Mutating a minibinder against a Fis-like protein

The target was a putative Fis-like DNA-binding protein from a Betaproteobacteria bacterium. Its binding site lay mainly across two helices and the loop joining them, with a further patch toward the C-terminus.

Target sequence: MSQNSGRPPRPEDTGIDETIRRSLDQYFKTLDGQQPHALYDMVIQAVERPLLDYVLAHYQGNISHAANALGITRNTLRKKLAQHQRSPAAISQRRASHSA

Starting binder, 80 residues: SHYKISLKAKRNVLKEARKTLKKGEDEFLLRMLLYELAQNSTDSKKMMEKYKKIDSPEDVVKFLDEAEKAIEEEEKEAAQ

Modelled complex:
């Protein structure tokens, strides 16, 4: 027994929970008492873009395969891609051979 | 609806977004701050469309410059 504390040593250890909490803490501090009104969309947008980019690239821009993997309809996926200004063709080109 | 944040809070968000961009360490927070600026702009539709097109640090800088200009115009109108 060489531990100095009965609790986990650090709350800033990695993980998505810690990342979200740290960013939200700073965000609320930045608002300085003002209230957010679009917090859900704000957080989901920040996560959703890299998710869509990855899945579309994995399936080489194939909407049907990507939608199936995401568990959403093709129409829903097209709507989300439009919200993020993404196209399947552009994502496929990013995965070609190499990028600078 | 009346969900706008104060001009002081917009300035804080702008300042934090510039700081976060410079550090380059917390893209999640940066995206949240950019979204906040876009949603609370006087022309939120236009600024949200620009936010969606951001794809490089240069795009972020241009977006922040435009957001700052819009805040300056709001500050001038509030001073009347």
């Amino acid at each position: 027994m060489s531990q100095n504390s009965g609790r986990p040593p650090r709350p800033e250890d990695t993980g998505i929970d810690e990342t979200i909490r740290r960013s939200l803490d700073q965000y609320f501090k930045t608002l300085d008492g003002q209230q957010p009104h679009a917090l859900y969309d704000m957080v989901i947008q920040a996560v959703e873009r890299p998710l869509l980019d990855y899945v579309l690239a994995h399936y080489q821009g194939n909407i049907s395969h990507a939608a199936n993997a995401l568990g959403i309809t093709r129409n829903t996926l097209r709507k989300k891609l439009a919200q993020h200004q993404r196209s399947p063709a552009a994502i496929s080109q990013r995965r070609a051979s190499h990028s600078a | 609806s009346h969900y706008k944040i104060s001009l002081k809070a917009k300035r804080n968000v702008l300042k934090e977004a510039r700081k976060t961009l410079k550090k380059g360490e917390d893209e999640f927070l940066l995206r949240m701050l950019l979204y906040e600026l876009a949603q609370n702009s006087t022309d939120s539709k236009k600024m949200m469309e620009k936010y969606k097109k951001i794809d490089s640090p240069e795009d972020v800088v241009k977006f922040l410059d435009e957001a700052e200009k819009a805040i300056e115009e709001e500050e001038k109108e509030a001073a009347q």

The binder's second helix lay against target Leu24, Tyr27 and Met42. Its N-terminal loop and first helix ran along target Gln26 to His37, while binder residues 52 to 55 reached target Arg49 and the C-terminal patch. Every structure and binding outcome here was computed, and nothing was measured. In each round a script mutated the best design so far, the incumbent, and the result was compared with it.

1. The first round combined Lys8→Trp, Val13→Ala and Glu16→Ala in the binder's first helix. Lys8 had grazed target Asp32, Val13 had rested on target Thr30, and Glu16 on target Gln26 and Thr30. In the prediction, these mutations seemed to hurt binding badly, and the starting design stayed. No reliable placement of the binder emerged. Trimming two side chains may have removed the helix's support on Thr30, but the bulky tryptophan could also have been responsible.

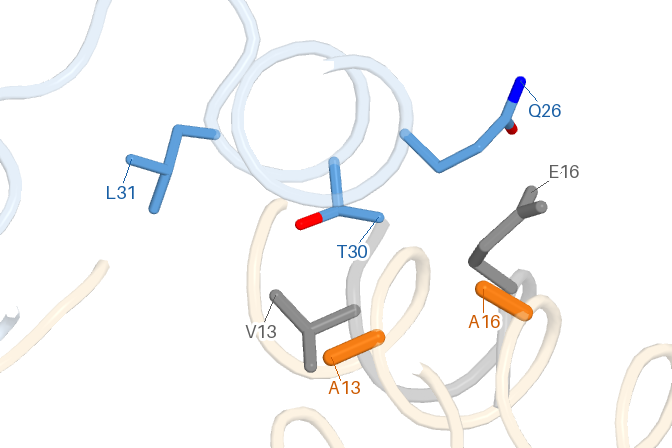
Glu16→Ala and Val13→Ala beside target Gln26, Thr30 and Leu31, with old side chains in gray, new ones in orange and target residues in blue. Each close-up shows one of several predicted models, with close polar atoms joined by dashes; the text goes by what most predictions agree on, which may be fewer bonds.

2. Met32→Phe came with Glu49→Lys. Met32, in the second helix, had sat against target Leu24, Tyr27 and Met42, while Glu49, in the third, had only brushed target Gln85. The pair appeared to boost predicted binding and became the incumbent. Phe32 kept the methionine's partners and added target Ser23, Val43 and Ala46, and binder Tyr35 gained a hydrogen bond to target Asp41. Lys49 made no lasting contact. The ring probably filled this largely hydrophobic hollow more completely, although the charge reversal may have contributed.

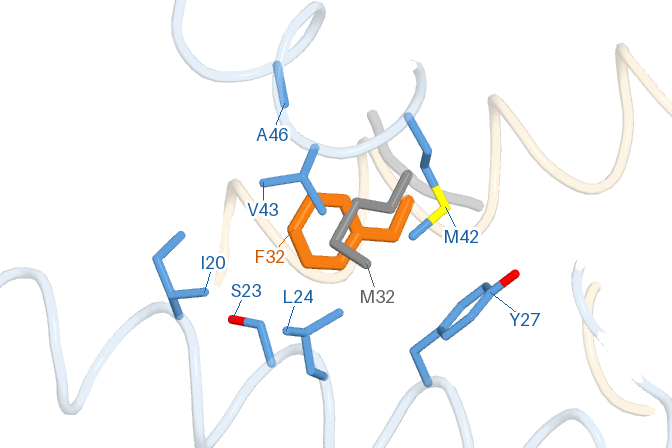
Met32→Phe among target Ile20, Ser23, Leu24, Tyr27, Met42, Val43 and Ala46.

3. Next came Ala9→Val, Phe28→Leu and Asn40→Ser. Ala9 had touched target Gln34, Phe28 had lain against target Thr19, Ile20, Ala46 and Val47, and Asn40 had no stable partner. The binder ended up binding better in the model, and all three were carried forward. Val9 reached target Leu31 as well as Gln34, Leu28 settled on target Thr19, Ile20 and Ser23, and Ser40 stayed free. Hydrogen bonds also formed from binder Glu16 to target Gln26 and from binder Gln39 to the backbone of target His37. Valine's extra reach and a smaller neighbor for Phe32 were both plausible benefits, but neither was tested alone.

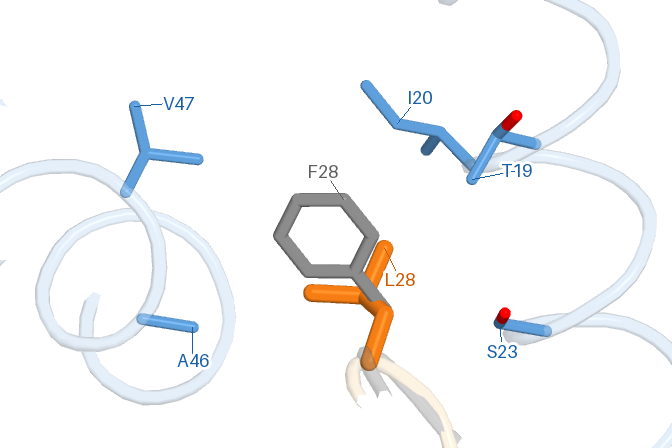
Phe28→Leu near target Thr19, Ile20, Ser23, Ala46 and Val47.

4. Leu28→Glu and Tyr35→His both altered the second helix. Leu28 had covered target Thr19, Ile20 and Ser23, while Tyr35 had lain on target Ala38, Asp41 and Met42 and hydrogen-bonded to the aspartate. Predicted engagement of the target was reduced, so the incumbent stood. Glu28 retained only Thr19, and His35 only Met42. A carboxylate likely made a poor neighbor for Ile20, and histidine was probably too short to stand in for the tyrosine hydroxyl.

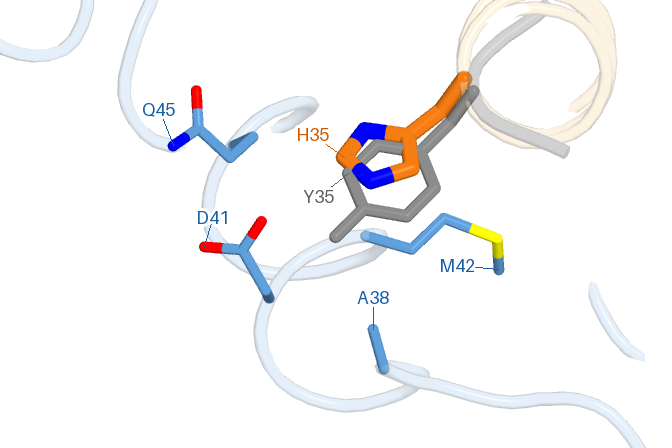
Tyr35→His beside target Ala38, Asp41, Met42 and Gln45.

5. Phe32→Trp was paired with Tyr35→Thr. Phe32 had occupied the hollow around target Leu24, Tyr27 and Met42, with Tyr35 alongside on target Ala38, Asp41 and Met42. When these were introduced, modelled binding was greatly weakened, and neither was kept. Trp32 held most of the old contacts and hydrogen-bonded to the Met42 backbone, but Thr35 lost hold of the target. The whole binder shifted, lifting Leu28 off its patch and bringing binder Leu30 and Arg31 against target Ile91. An oversized ring, the missing tyrosine or both could have displaced it.

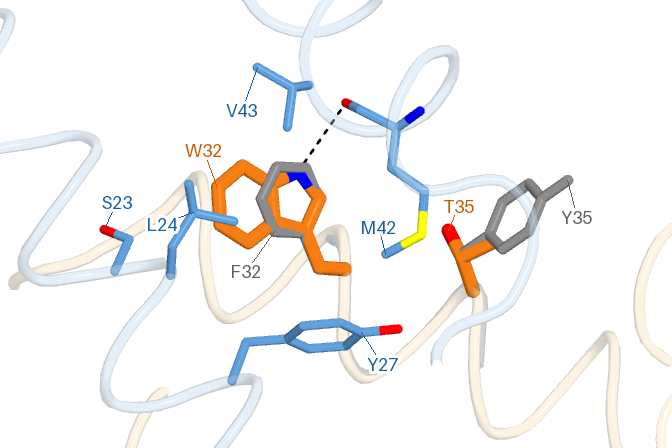
Phe32→Trp and Tyr35→Thr with target Ser23, Leu24, Tyr27, Met42 and Val43, the old binder superimposed on the new pose.

6. Glu16→Leu and Tyr35→Leu replaced side chains that had hydrogen-bonded to target Gln26 and Asp41, respectively. They seemed to hurt predicted binding severely and were dropped. Leu16 only skimmed target Gln26 and Thr30, Leu35 touched target Met42 alone, and the hydrogen bonds from binder Asp26 and Gln39 disappeared too. Hydrophobic bulk was apparently no substitute where the target offered polar partners.

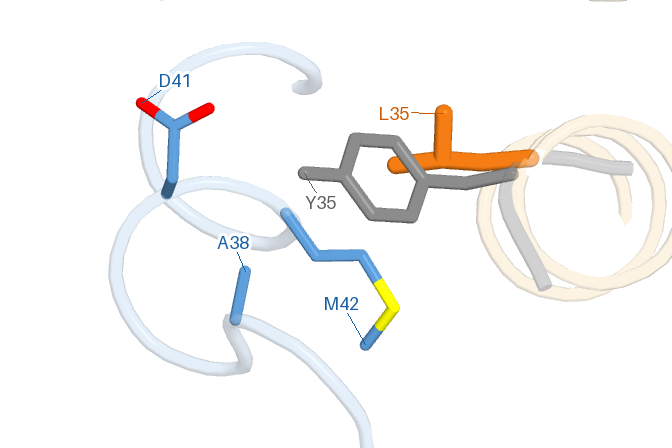
Tyr35→Leu beside target Ala38, Asp41 and Met42.

7. Glu36→Asn came with Val61→Ala. Glu36, in the second helix, had hydrogen-bonded to target Tyr27 and leaned on target Leu31, whereas Val61, in the fourth, had no persistent target contact. The pair appeared to boost computed binding and gave a new incumbent. Asn36 kept the bond to Tyr27 but left Leu31, Ala61 remained off the interface, and binder Tyr3 gained contact with target Pro36. A neutral amide may have been easier to bury here than a carboxylate, though an indirect effect of Ala61 could not be excluded.

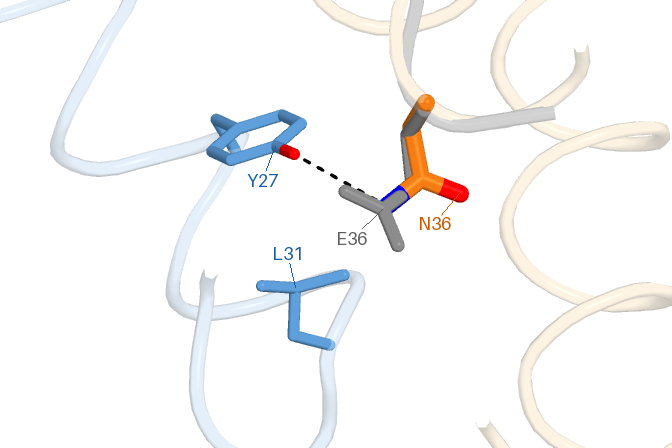
Glu36→Asn beside target Tyr27 and Leu31.

8. Ile5→Val and Asp26→Val changed two binder loops. Ile5 had rested on target Gln34, and Asp26 had formed a salt bridge with target Arg22 and a hydrogen bond with target Ser23. The binder ended up binding worse in the prediction, leaving the incumbent in place. Val5 hardly reached Gln34, Val26 merely brushed Ser23, and binder Gln39 lost its hydrogen bond. Valine could supply none of the aspartate's polar interactions, which probably added to the cost of shortening residue 5.

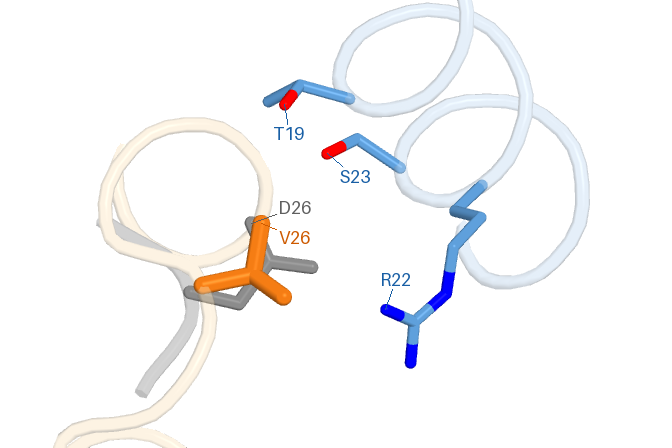
Asp26→Val near target Thr19, Arg22 and Ser23.

9. This round combined Tyr3→Trp, Lys8→Leu and Ile54→Met. Tyr3 had lain on target Pro36 and His37 while hydrogen-bonding to the backbone of target Gln35. Lys8 had grazed target Asp32, and the Ile54 backbone had bonded to target Arg49. Modelled engagement fell, and the set was discarded. Trp3 kept only His37, Leu8 had no lasting partner, and binder Gln39 again lost its bond. Met54 preserved the backbone interaction, so the looser grip on the target loop was the likelier explanation.

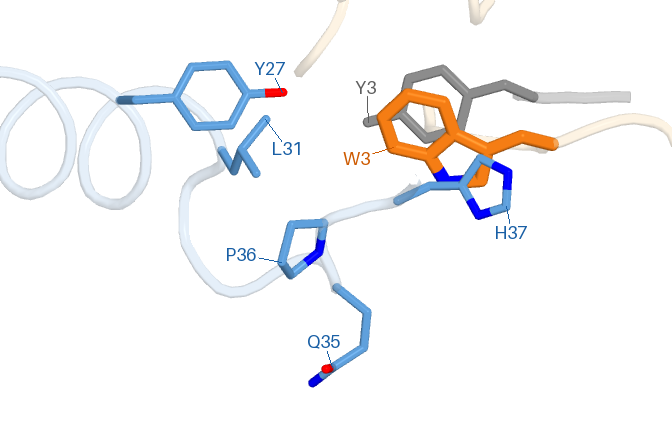
Tyr3→Trp with target Tyr27, Leu31, Gln35, Pro36 and His37.

10. Tyr3→Phe and Gln39→Pro altered residues that had both touched target His37 and had hydrogen-bonded to the backbone of target Gln35 and His37, respectively. With these in place, predicted binding was sharply weakened, and the incumbent stayed. Phe3 retained only His37, Pro39 made no stable contact, and binder Tyr35 came away from target Ala38 and Asp41. Besides removing a hydrogen-bonding side chain, proline may have distorted the second helix one turn from Tyr35.

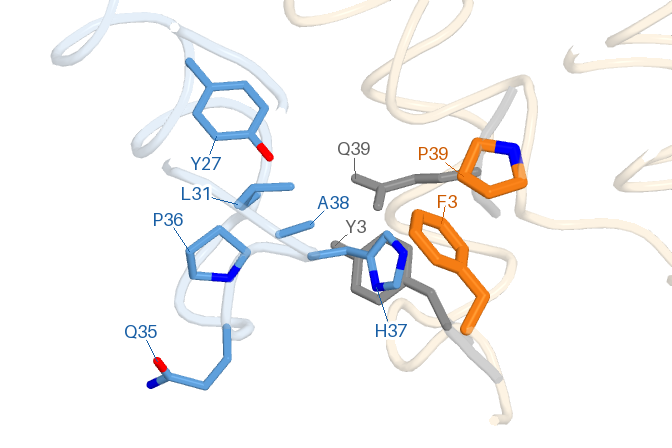
Tyr3→Phe and Gln39→Pro with target Tyr27, Leu31 and Gln35 to Ala38.

11. Val9→Tyr and Glu16→Gln returned to the first helix, where Val9 had sat against target Leu31 and Gln34 and Glu16 had bonded to target Gln26. In the model they seemed to hurt binding greatly and were not retained. Tyr9 touched the same residues as valine, but binder Ser6 lost its backbone bond to Gln34, Val13 left target Thr30, and Tyr3 left target Pro36. Gln16 traded Gln26 for Thr30. The large ring may have wedged the helix away from the target.

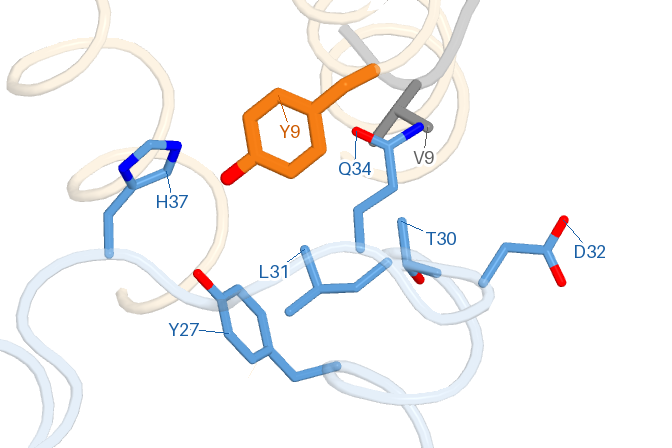
Val9→Tyr among target Tyr27, Thr30, Leu31, Asp32, Gln34 and His37.

12. Tyr3→Phe and Glu16→Gln were then tried together, at side chains that had bonded to the target Gln35 backbone and to target Gln26. They appeared to compromise predicted binding, so nothing changed. Phe3 again held only target His37 and Gln16 moved to target Thr30, while binder Ile5 and Gln39 also lost interactions. Even these conservative swaps cost both hydrogen bonds. The milder decline suggested that Pro39 and Tyr9 had deepened the losses in rounds 10 and 11.

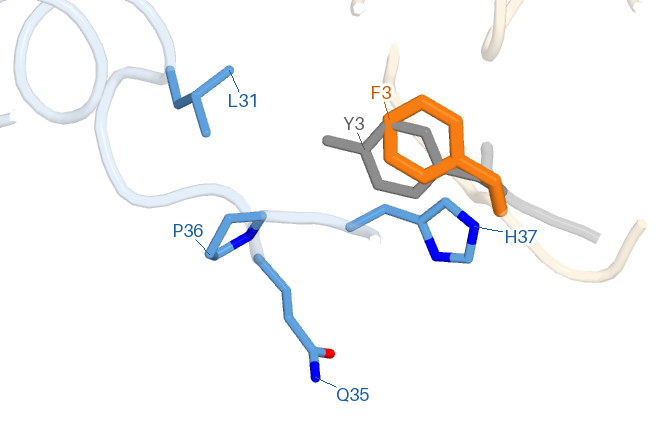
Tyr3→Phe beside target Leu31, Gln35, Pro36 and His37.

13. His2→Asp accompanied Lys52→Ala. His2 had touched and hydrogen-bonded to target His37, while Lys52, in the third helix, had only skimmed target Gln45, Arg49 and Gln83 to Gln85. The binder ended up with about the same predicted binding, and the incumbent was retained. Asp2 let go of the target, whereas Ala52 nestled against target His84 and Gln85 and made a backbone bond to target Arg86. Either both positions mattered little, or a loss at one offset a gain at the other.

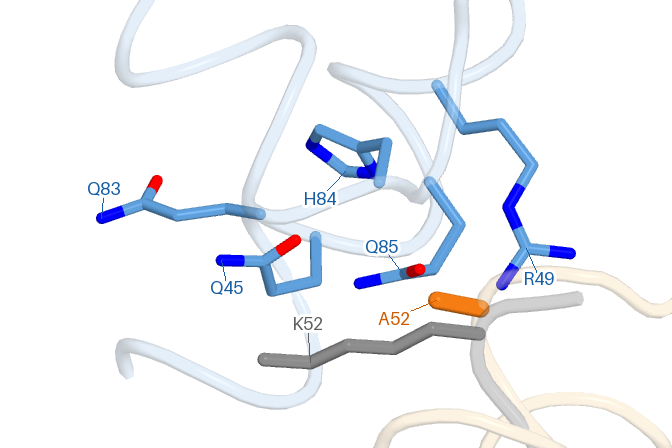
Lys52→Ala near target Gln45, Arg49, Gln83, His84 and Gln85.

14. Ile5→Thr and Glu16→Leu replaced the residues lying on target Gln34 and bonding to target Gln26, respectively. Computed engagement was reduced, and both were set aside. Thr5 and Leu16 made only glancing contacts. As in round 6, binder Asp26 lost its bond to target Ser23 and binder Leu33 left target Thr30, which hinted that leucine at 16 unsettled its surroundings. Threonine, like valine, was probably too short at position 5.

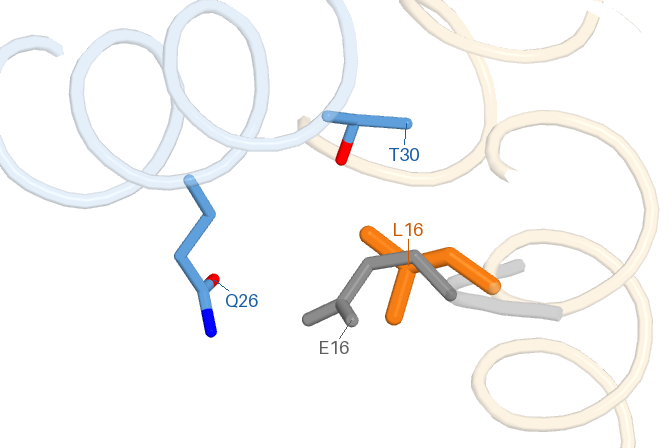
Glu16→Leu beside target Gln26 and Thr30.

15. Glu16→Met, Asn36→Asp and Lys53→Ile came together. The old residues had bonded to target Gln26, bonded to target Tyr27 and rested on target Gln85, respectively. Once they were introduced, modelled binding weakened, and the incumbent stood. Asp36 and Ile53 kept their predecessors' contacts, but Met16 only grazed target Gln26 and Thr30, and binder Tyr3, Ile5 and Gln39 all lost interactions with the target loop. The missing glutamate and the return of charge at position 36 were both possible causes.

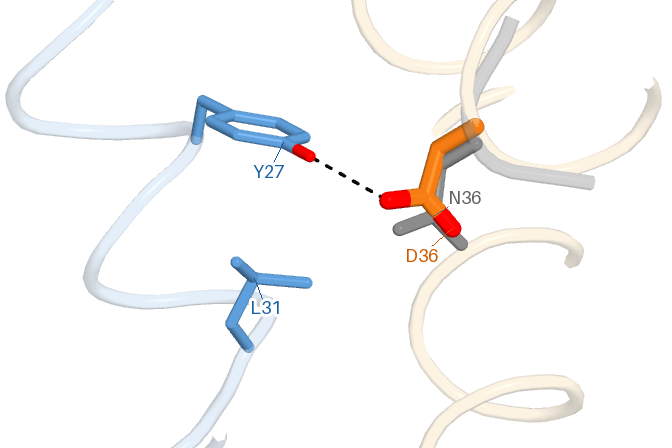
Asn36→Asp beside target Tyr27 and Leu31.

16. Val9→Tyr was paired with Glu25→Tyr. Val9 had lain against target Leu31 and Gln34, and Glu25, in a binder loop, had no regular partner. The pair seemed to hurt predicted binding badly and was dropped. Tyr25 stayed off the target. Tyr9 kept valine's contacts, but binder Ser6 and Val13 lost their hold as in round 11, and binder Gln39 lost its bond. The recurrence pointed to crowding at position 9, though tyrosine was never tested there alone.

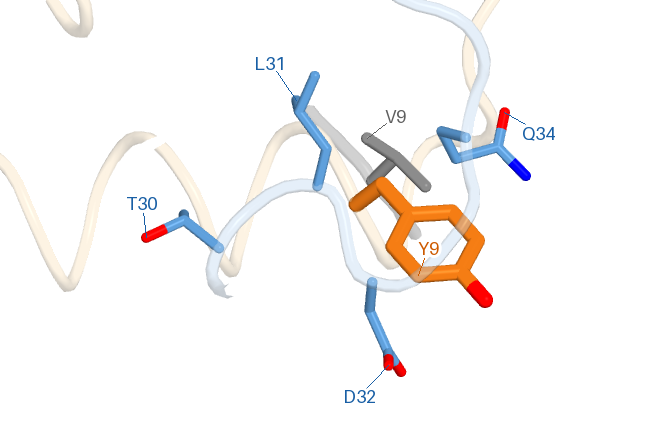
Val9→Tyr near target Thr30, Leu31, Asp32 and Gln34.

The best design overall came from round 7 and carried Ala9→Val, Phe28→Leu, Met32→Phe, Glu36→Asn, Asn40→Ser, Glu49→Lys and Val61→Ala. It was predicted to bind far better than the starting design, with a confidently modelled interface.

Final sequence: SHYKISLKVKRNVLKEARKTLKKGEDELLLRFLLYNLAQSSTDSKKMMKKYKKIDSPEDVAKFLDEAEKAIEEEEKEAAQ

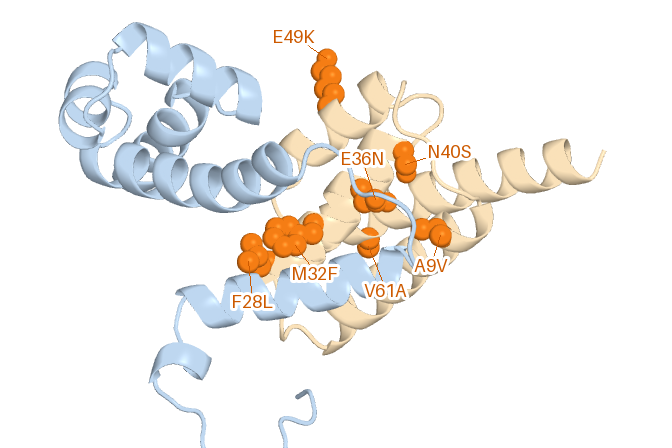
The whole final complex, with the target in pale blue, the binder in pale orange and the side chains that differ from the start as orange spheres.

Since mutations always came in groups, each preference remained an inference. The predictions favored a hydrophobic center of moderate bulk, with binder Phe32 in the hollow by target Leu24, Tyr27, Met42 and Val43, Leu28 over target Ile20, and a compact Val9 against target Leu31. Ile5 and Val13 supported the edge at target Gln34 and Thr30.

Around that center they favored polar side chains of the right length: binder Tyr35 for target Asp41, Glu16 for Gln26, Asp26 for Arg22 and Ser23, a neutral Asn36 for Tyr27, and Tyr3 and Gln39 for the loop backbone. Binder Asp55 kept a salt bridge to target Arg86 but was never varied. The changes to avoid, on these predictions, were oversized rings at 9 or 32, a carboxylate at 28, proline at 39, shorter side chains at 5, and replacements that gave up the hydrogen bonds at 3, 16, 26 or 35.